The target was a ribonuclease H from Eumetazoa, possibly a single domain of the protein, and the binder was a 68-residue minibinder. All structures and binding outcomes described here came from prediction rather than experiment.

Target sequence: MTQDLGVKKRITDEVVGPAVASSSSSSNIVYCDGCCFNNGFQNARAGIGIYWSYPNLSSVSERLSGKQTNQRAELVAACKALESASDHNLETIEIRTDSMYTINVVTNWINKWKRNEWKTSSGDEVKNKEDIVKLDHLNSQLRVKWTHIRSHAGDVGNEMADKLAKAGAQAEC

Starting design: QEVFMTEKEIFKAIKRMLRDAAARRGSYMEDDNLEGLTDHFMDQQGITAGNVDNLDDAVDRAVEDFLQ

The two are predicted to dock like this:
Amino acid sequence: MTQDLGVKKRITDEVVGPAVASSSSSSNIVYCDGCCFNNGFQNARAGIGIYWSYPNLSSVSERLSGKQTNQRAELVAACKALESASDHNLETIEIRTDSMYTINVVTNWINKWKRNEWKTSSGDEVKNKEDIVKLDHLNSQLRVKWTHIRSHAGDVGNEMADKLAKAGAQAEC
Amino acid sequence: QEVFMTEKEIFKAIKRMLRDAAARRGSYMEDDNLEGLTDHFMDQQGITAGNVDNLDDAVDRAVEDFLQ
């Protein structure tokens, strides 16, 4: 009904009031997805996709830089979504992803790794450490809700993010 | 014939057991996810190369605790 008052007013207007109070739940929603064609092979190509349900921020479709793996693509997609949220001074956001890996990393597993110099119990360095450190930093910048969605289960936002990630994987850098 | 199990070997065995348990429940987990879960279980259970006399027993304990 009067939905346009909450998010828009924080930066350019002095209105602080009831528009924020009238929208009490996860009104900022972004979908992120990573993909990697030929994952695990020399010719792997990965991409990231970001689709905003609300607010209506620009979609992202990019080739993954660096090592081309599926899980790096998932982590980097989440990073880019949180960067955009932070750059637009959002105080809260719901990130929807089909990556249980990303969710487990950022909400649980990272706690031990920060205490033990980023080593697993096998003594090896935690895979994807650089991306995970960045994600943790970005996750701390605002109030983030992490929501797992099933891939290919008909969620329109996830389908959009998937298409953007696939297009990104095919892009020339 | 004496066989010493390293932490890496125990890690790999537990990771395989977790993969099999997930597969029996219709779930396939990618390798990076399985590594994180394995690391979490070994930490939670205190499983290390130095306190395992029987690999099967240590793996069974870790799986039981995971499924609770």
């Amino acid at each position: 009904m009067t939905q346009d008052l909450g998010v828009k007013k924080r930066i350019t207007d002095e209105v602080v009031g009831p528009a924020v109070a009238s929208s009490s739940s996860s009104s900022n929603i972004v979908y992120c997805d990573g993909c990697c064609f030929n994952n695990g092979f020399q010719n792997a190509r990965a991409g990231i996709g970001i689709y905003w349900s609300y607010p209506n921020l620009s979609s992202v479709s990019e080739r993954l830089s660096g090592k081309q793996t599926n899980q790096r693509a998932e982590l980097v997609a989440a990073c880019k979504a949180l960067e955009s949220a932070s750059d637009h001074n959002l105080e809260t956001i719901e990130i929807r992803t089909d990556s249980m890996y990303t969710i487990n990393v950022v909400t649980n597993w990272i706690n031990k790794w920060k205490r033990n110099e980023w080593k697993t119990s096998s003594g090896d360095e935690v895979k994807n450490k650089e991306d995970i450190v960045k994600l943790d930093h970005l996750n701390s910048q605002l109030r983030v809700k992490w929501t797992h969605i099933r891939s290919h289960a008909g969620d329109v936002g996830n389908e959009m993010a998937d298409k953007l990630a696939k297009a990104g994987a095919q892009a020339e850098c | 014939q004496e066989v010493f199990m390293t932490e890496k070997e125990i890690f790999k065995a537990i990771k395989r057991m977790l993969r099999d348990a997930a597969a029996r429940r219709g779930s396939y987990m990618e390798d990076d996810n399985l590594e994180g879960l394995t690391d979490h279980f070994m930490d939670q259970q205190g499983i290390t190369a130095g306190n395992v006399d029987n690999l099967d027993d240590a793996v069974d304990r870790a799986v039981e605790d995971f499924l609770q």

The starting design sat on the target mainly through helix 2. Binder residues E30 to N33 met the target's N70, Q71, Y101, K127 and N128, while binder L37 and H40 rested against target W109. Binder D39 formed a salt bridge with target K112 and hydrogen bonds to W113 and S121. From helix 1, F11 lay against target S122. Each variant was made from, and compared with, the best design so far, called the reference. All changes were to the binder.

## Variant 1: F11Y, D32G, D39Q

Together, F11Y, D32G and D39Q were predicted to be severely damaging, and the starting design remained the reference. The variant could not be placed reliably on the target. It lacked the carboxylates that had paired with target K127 and K112, and added a hydroxyl to the ring beside target S122. The effects of the individual changes could not be separated.

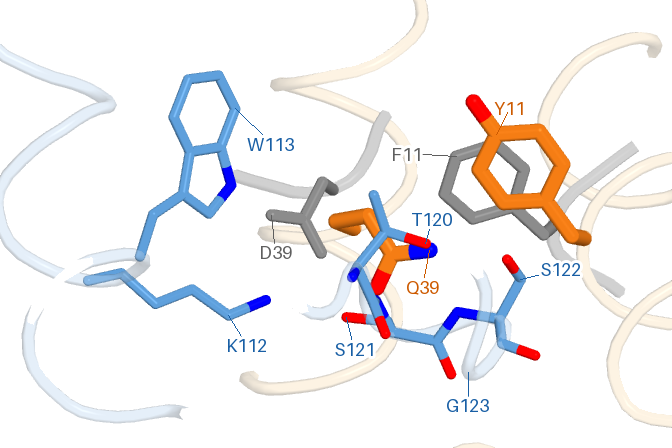
D39Q and F11Y, laid onto the earlier pose near target K112, W113 and T120 to G123, with old side chains gray, new ones orange and target residues blue. Dashes in these pictures mark polar contacts in a single prediction; some don't hold up in repeat predictions, and the text doesn't count them.

## Variant 2: D57A

D57A was computed to be favorable and was carried forward. Neither residue at this helix 3 position made lasting contact with the target, so the contacts did not explain the gain. Alanine's greater helix propensity may have helped the fold.

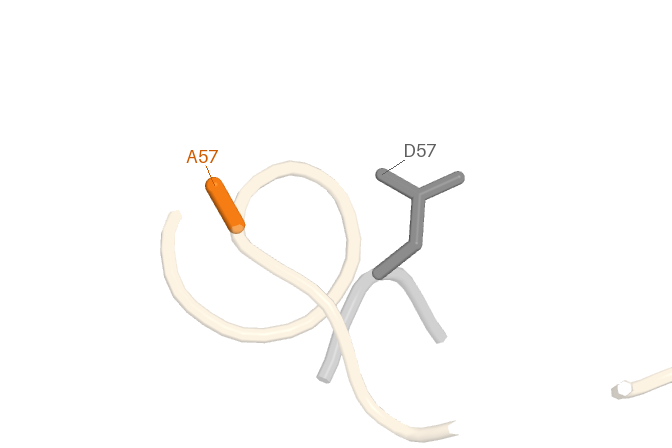
D57A, with the old binder laid onto the new pose and no target residue near enough to draw.

## Variant 3: F11W

The F11W change was predicted to diminish binding and was not kept. In the reference, F11 lay against the target loop of T120, S121 and S122, whereas tryptophan retained only the serines. Binder H40 gained a hydrogen bond to target N108, and binder D43 a salt bridge with target R115, but these did not compensate. The larger ring probably fitted the loop less well.

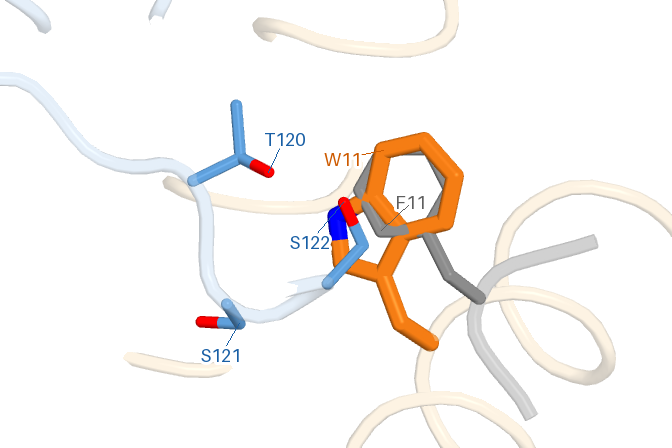
F11W beside target T120, S121 and S122.

## Variant 4: G36W

G36W was computed to be strongly unfavorable and was discarded. The helix 2 glycine had only grazed target W109, and with tryptophan no dependable pose emerged. A bulky side chain here may have kept the helix from approaching the target closely.

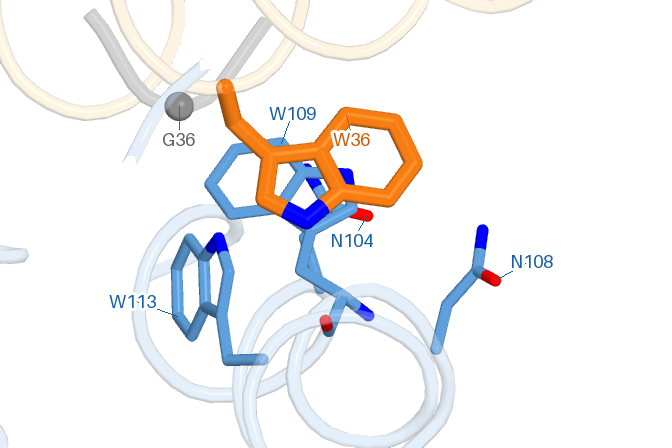
G36W, laid onto the earlier pose near target N104, N108, W109 and W113.

## Variant 5: F11G

For F11G, the predicted effect was highly damaging, and the reference stood. Glycine removed the ring that had covered target T120 to S122, and the binder's placement became uncertain. Lost packing and a weakened helix 1 were both plausible causes. Alongside F11W, this suggested that phenylalanine was about the size the site needed.

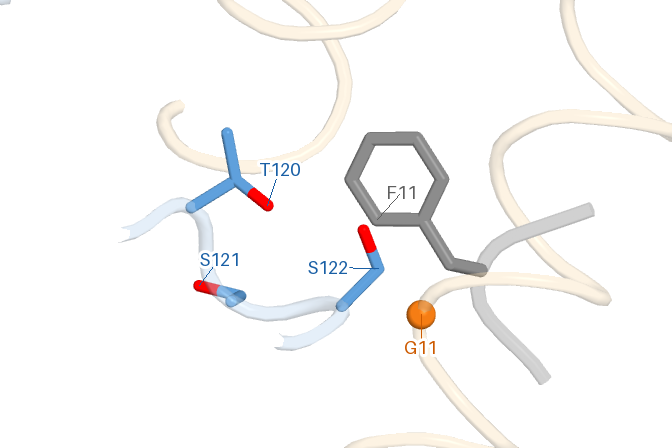
F11G next to target T120, S121 and S122.

## Variant 6: E35A

E35A was predicted to diminish binding sharply, so glutamate was retained. E35, in helix 2, had lain along target K127 and formed a salt bridge with it. Alanine had neither the reach nor the charge to do so, which may explain why the variant found no settled position.

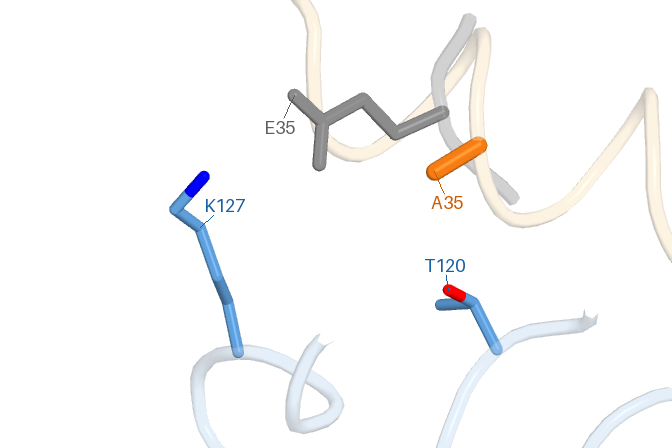
E35A with target T120 and K127.

## Variant 7: G36Y

Like G36W, G36Y was computed to be very unfavorable and was dropped. The glycine's faint contact with target W109 again gave way to an unreliable pose. Both results pointed to a lack of room for aromatic rings, although small replacements were not tested.

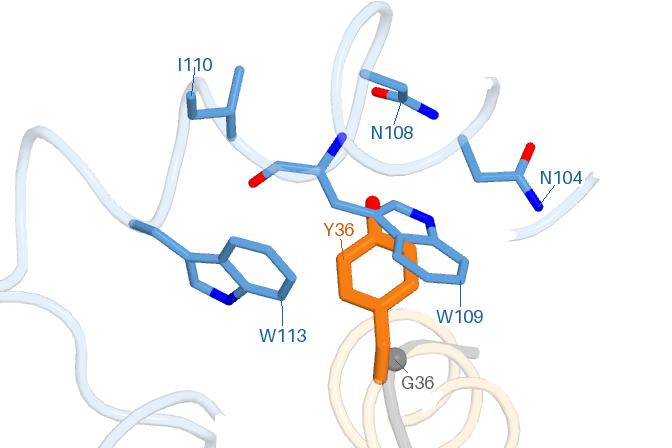
G36Y, laid onto the earlier pose near target N104, N108, W109, I110 and W113.

## Variant 8: S27A

S27A was predicted to be damaging and was not adopted. This loop position made no persistent target contact with either side chain, leaving the result unexplained by the interface. The serine may have helped shape the loop leading into helix 2.

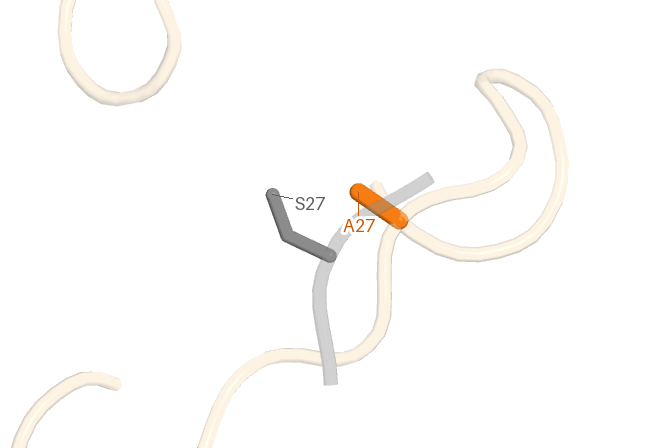
S27A, with the old binder laid onto the new pose and no target residue within drawing range.

## Variant 9: E30Q

The computed effect of E30Q was unfavorable, and the reference was unchanged. From the loop before helix 2, E30 had hydrogen-bonded to target N70 and Q71, and the glutamine variant had no well-defined pose. Glutamine is similar in size but neutral, and replaces an acceptor oxygen with a donor group, so the carboxylate itself appeared to matter.

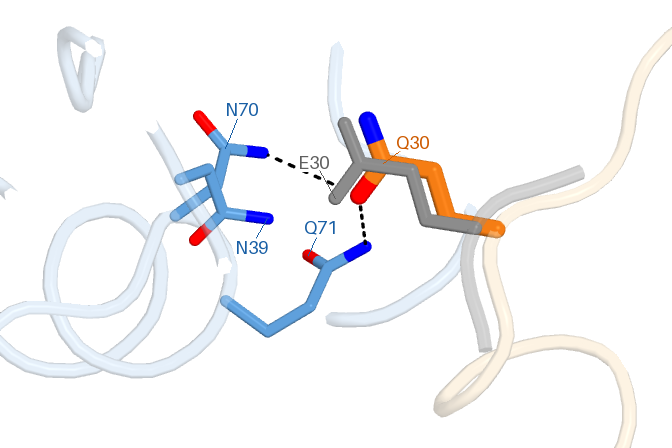
E30Q among target N39, N70 and Q71.

## Variant 10: L37R, H40L, D43N

The combination of L37R, H40L and D43N was predicted to diminish binding greatly and was set aside. Binder L37 and H40 had rested on target W109, and binder D43 against target K112. No trustworthy pose remained. Placing a charge against the tryptophan, replacing the histidine ring or neutralizing an acid beside a lysine could each have contributed.

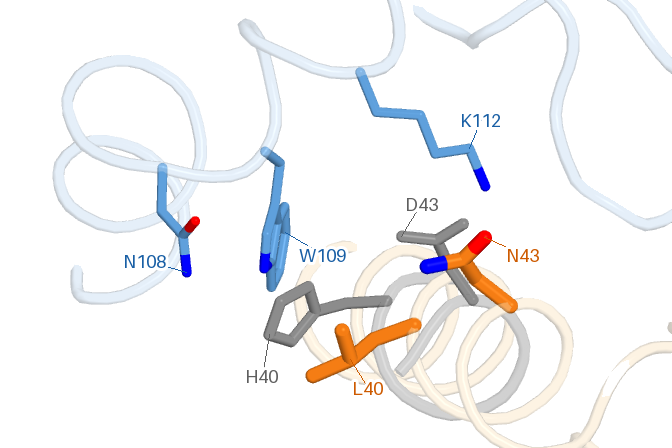
D43N and H40L, laid onto the earlier pose near target N108, W109 and K112.

## Variant 11: E7H, E30R, M42G

E7H, E30R and M42G were jointly computed to be highly unfavorable, and none was kept. Binder E7 had touched target S122, binder M42 had lain against target S121, and binder E30 had bonded to target N70 and Q71. The variant could not be positioned with confidence. Losing the E30 carboxylate was a plausible cause, given E30Q, but the other changes may also have counted.

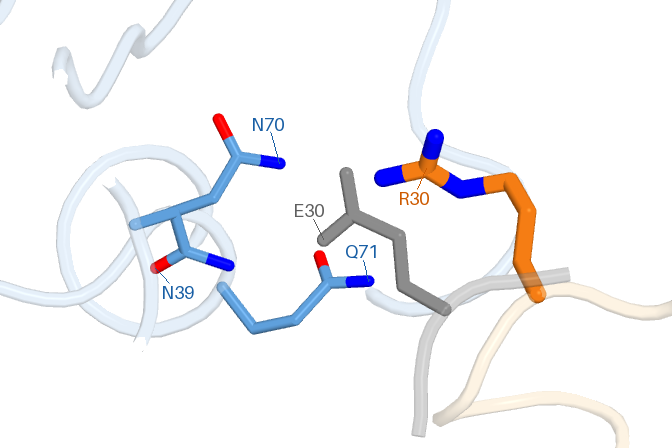
E30R, laid onto the earlier pose near target N39, N70 and Q71.

## Variant 12: N33S

N33S was predicted to boost binding substantially, and this variant became the reference. The asparagine, in helix 2, had rested against target Y101, whereas serine hydrogen-bonded to target Q71. Binder F66, in helix 3, also came into contact with Y101, while the salt bridge from binder E35 to target K127 was lost. The smaller side chain may have both supplied a well-placed hydroxyl and let the aromatic rings meet.

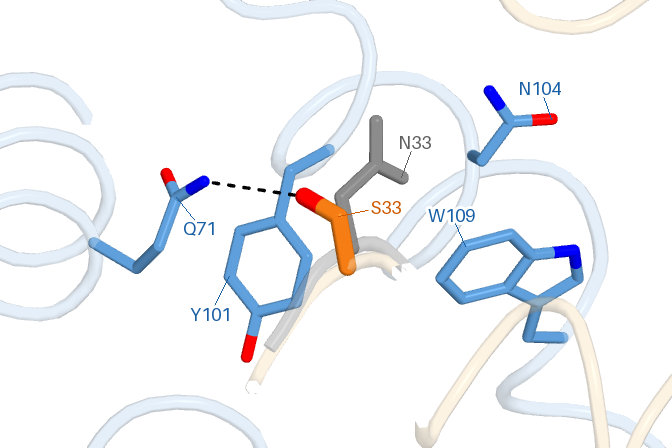
N33S with target Q71, Y101, N104 and W109.

## Variant 13: D39N

D39N was computed to be severely unfavorable, so aspartate stayed. D39 had paired with target K112, touched T120, and hydrogen-bonded to W113 and to both the side chain and backbone of S121. Despite its similar shape, asparagine yielded no reliable pose. The site probably required a charged group whose oxygens could both accept hydrogen bonds, consistent with the earlier variant containing D39Q.

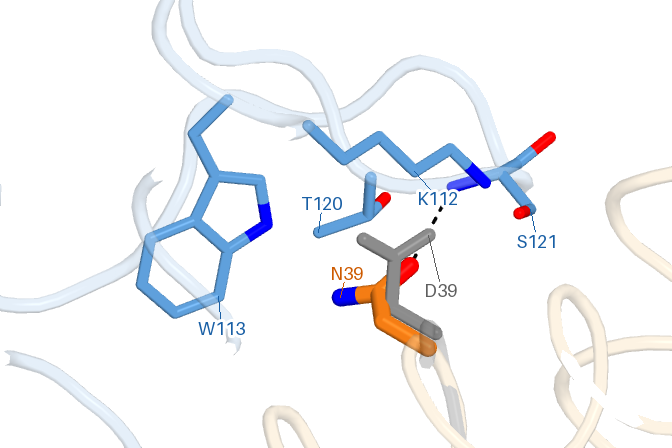
D39N among target K112, W113, T120 and S121.

## Variant 14: E7Q

E7Q was predicted to be tolerated, with essentially no change, and the reference was retained. The helix 1 glutamate had only brushed target S121, and glutamine similarly skimmed S121 and S122. Charge seemed to matter little at this peripheral position.

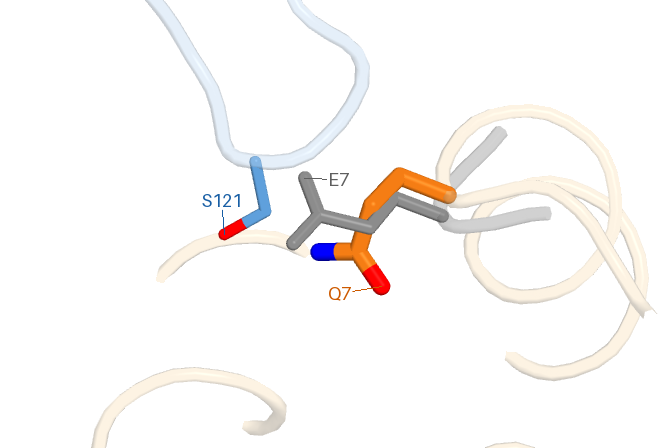
E7Q beside target S121.

## Variant 15: D32E, N54G, E64A

As a group, D32E, N54G and E64A were predicted to be advantageous and were carried forward. Binder position 32 kept its contacts with target Q71 and Y101, but exchanged a hydrogen bond to N128 for packing against K127. Loop position 54 and helix 3 position 64 had no sustained target contact before or after. Binder E7 gained a hydrogen bond to target S121, and binder K8 traded its salt bridge with target D124 for contact with S122. Glutamate's extra reach may have helped, but no change could be credited alone.

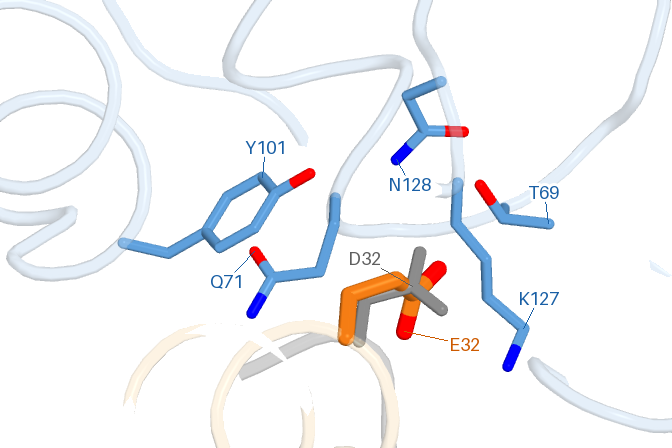
D32E with target T69, Q71, Y101, K127 and N128.

## Final design

Variant 15 was the best design overall, carrying D32E, N33S, N54G, D57A and E64A. It was predicted to bind far better than the start, with a confidently modelled interface.

Final design: QEVFMTEKEIFKAIKRMLRDAAARRGSYMEDESLEGLTDHFMDQQGITAGNVDGLDAAVDRAVADFLQ

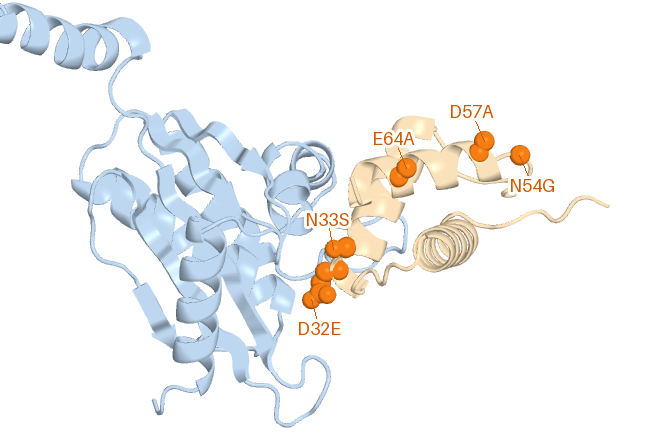
The final complex, with the target pale blue, the binder pale orange and side chains differing from the start as orange spheres.

The predictions favored a binder that presented acidic side chains from helix 2 and its preceding loop. These were aspartate at 39 for target K112, W113 and S121, glutamate at 30 for target N70 and Q71, and glutamate at 35 for target K127, whose salt bridge was present again in the final model. Binder D31 and D43 also paired with target K127 and R115, respectively, although neither was tested alone.

Close fit was favored too, with serine at binder position 33 beside target Q71, glycine at 36 near target W109, and phenylalanine at 11 against the target's T120 to S122 loop. Binder L37, H40 and F66 covered W109, with F66 also reaching target M100 and Y101. The predictions argued against neutralizing binder positions 30, 35 or 39, placing aromatic rings at 36, replacing F11 with tryptophan or glycine, and replacing S27 with alanine.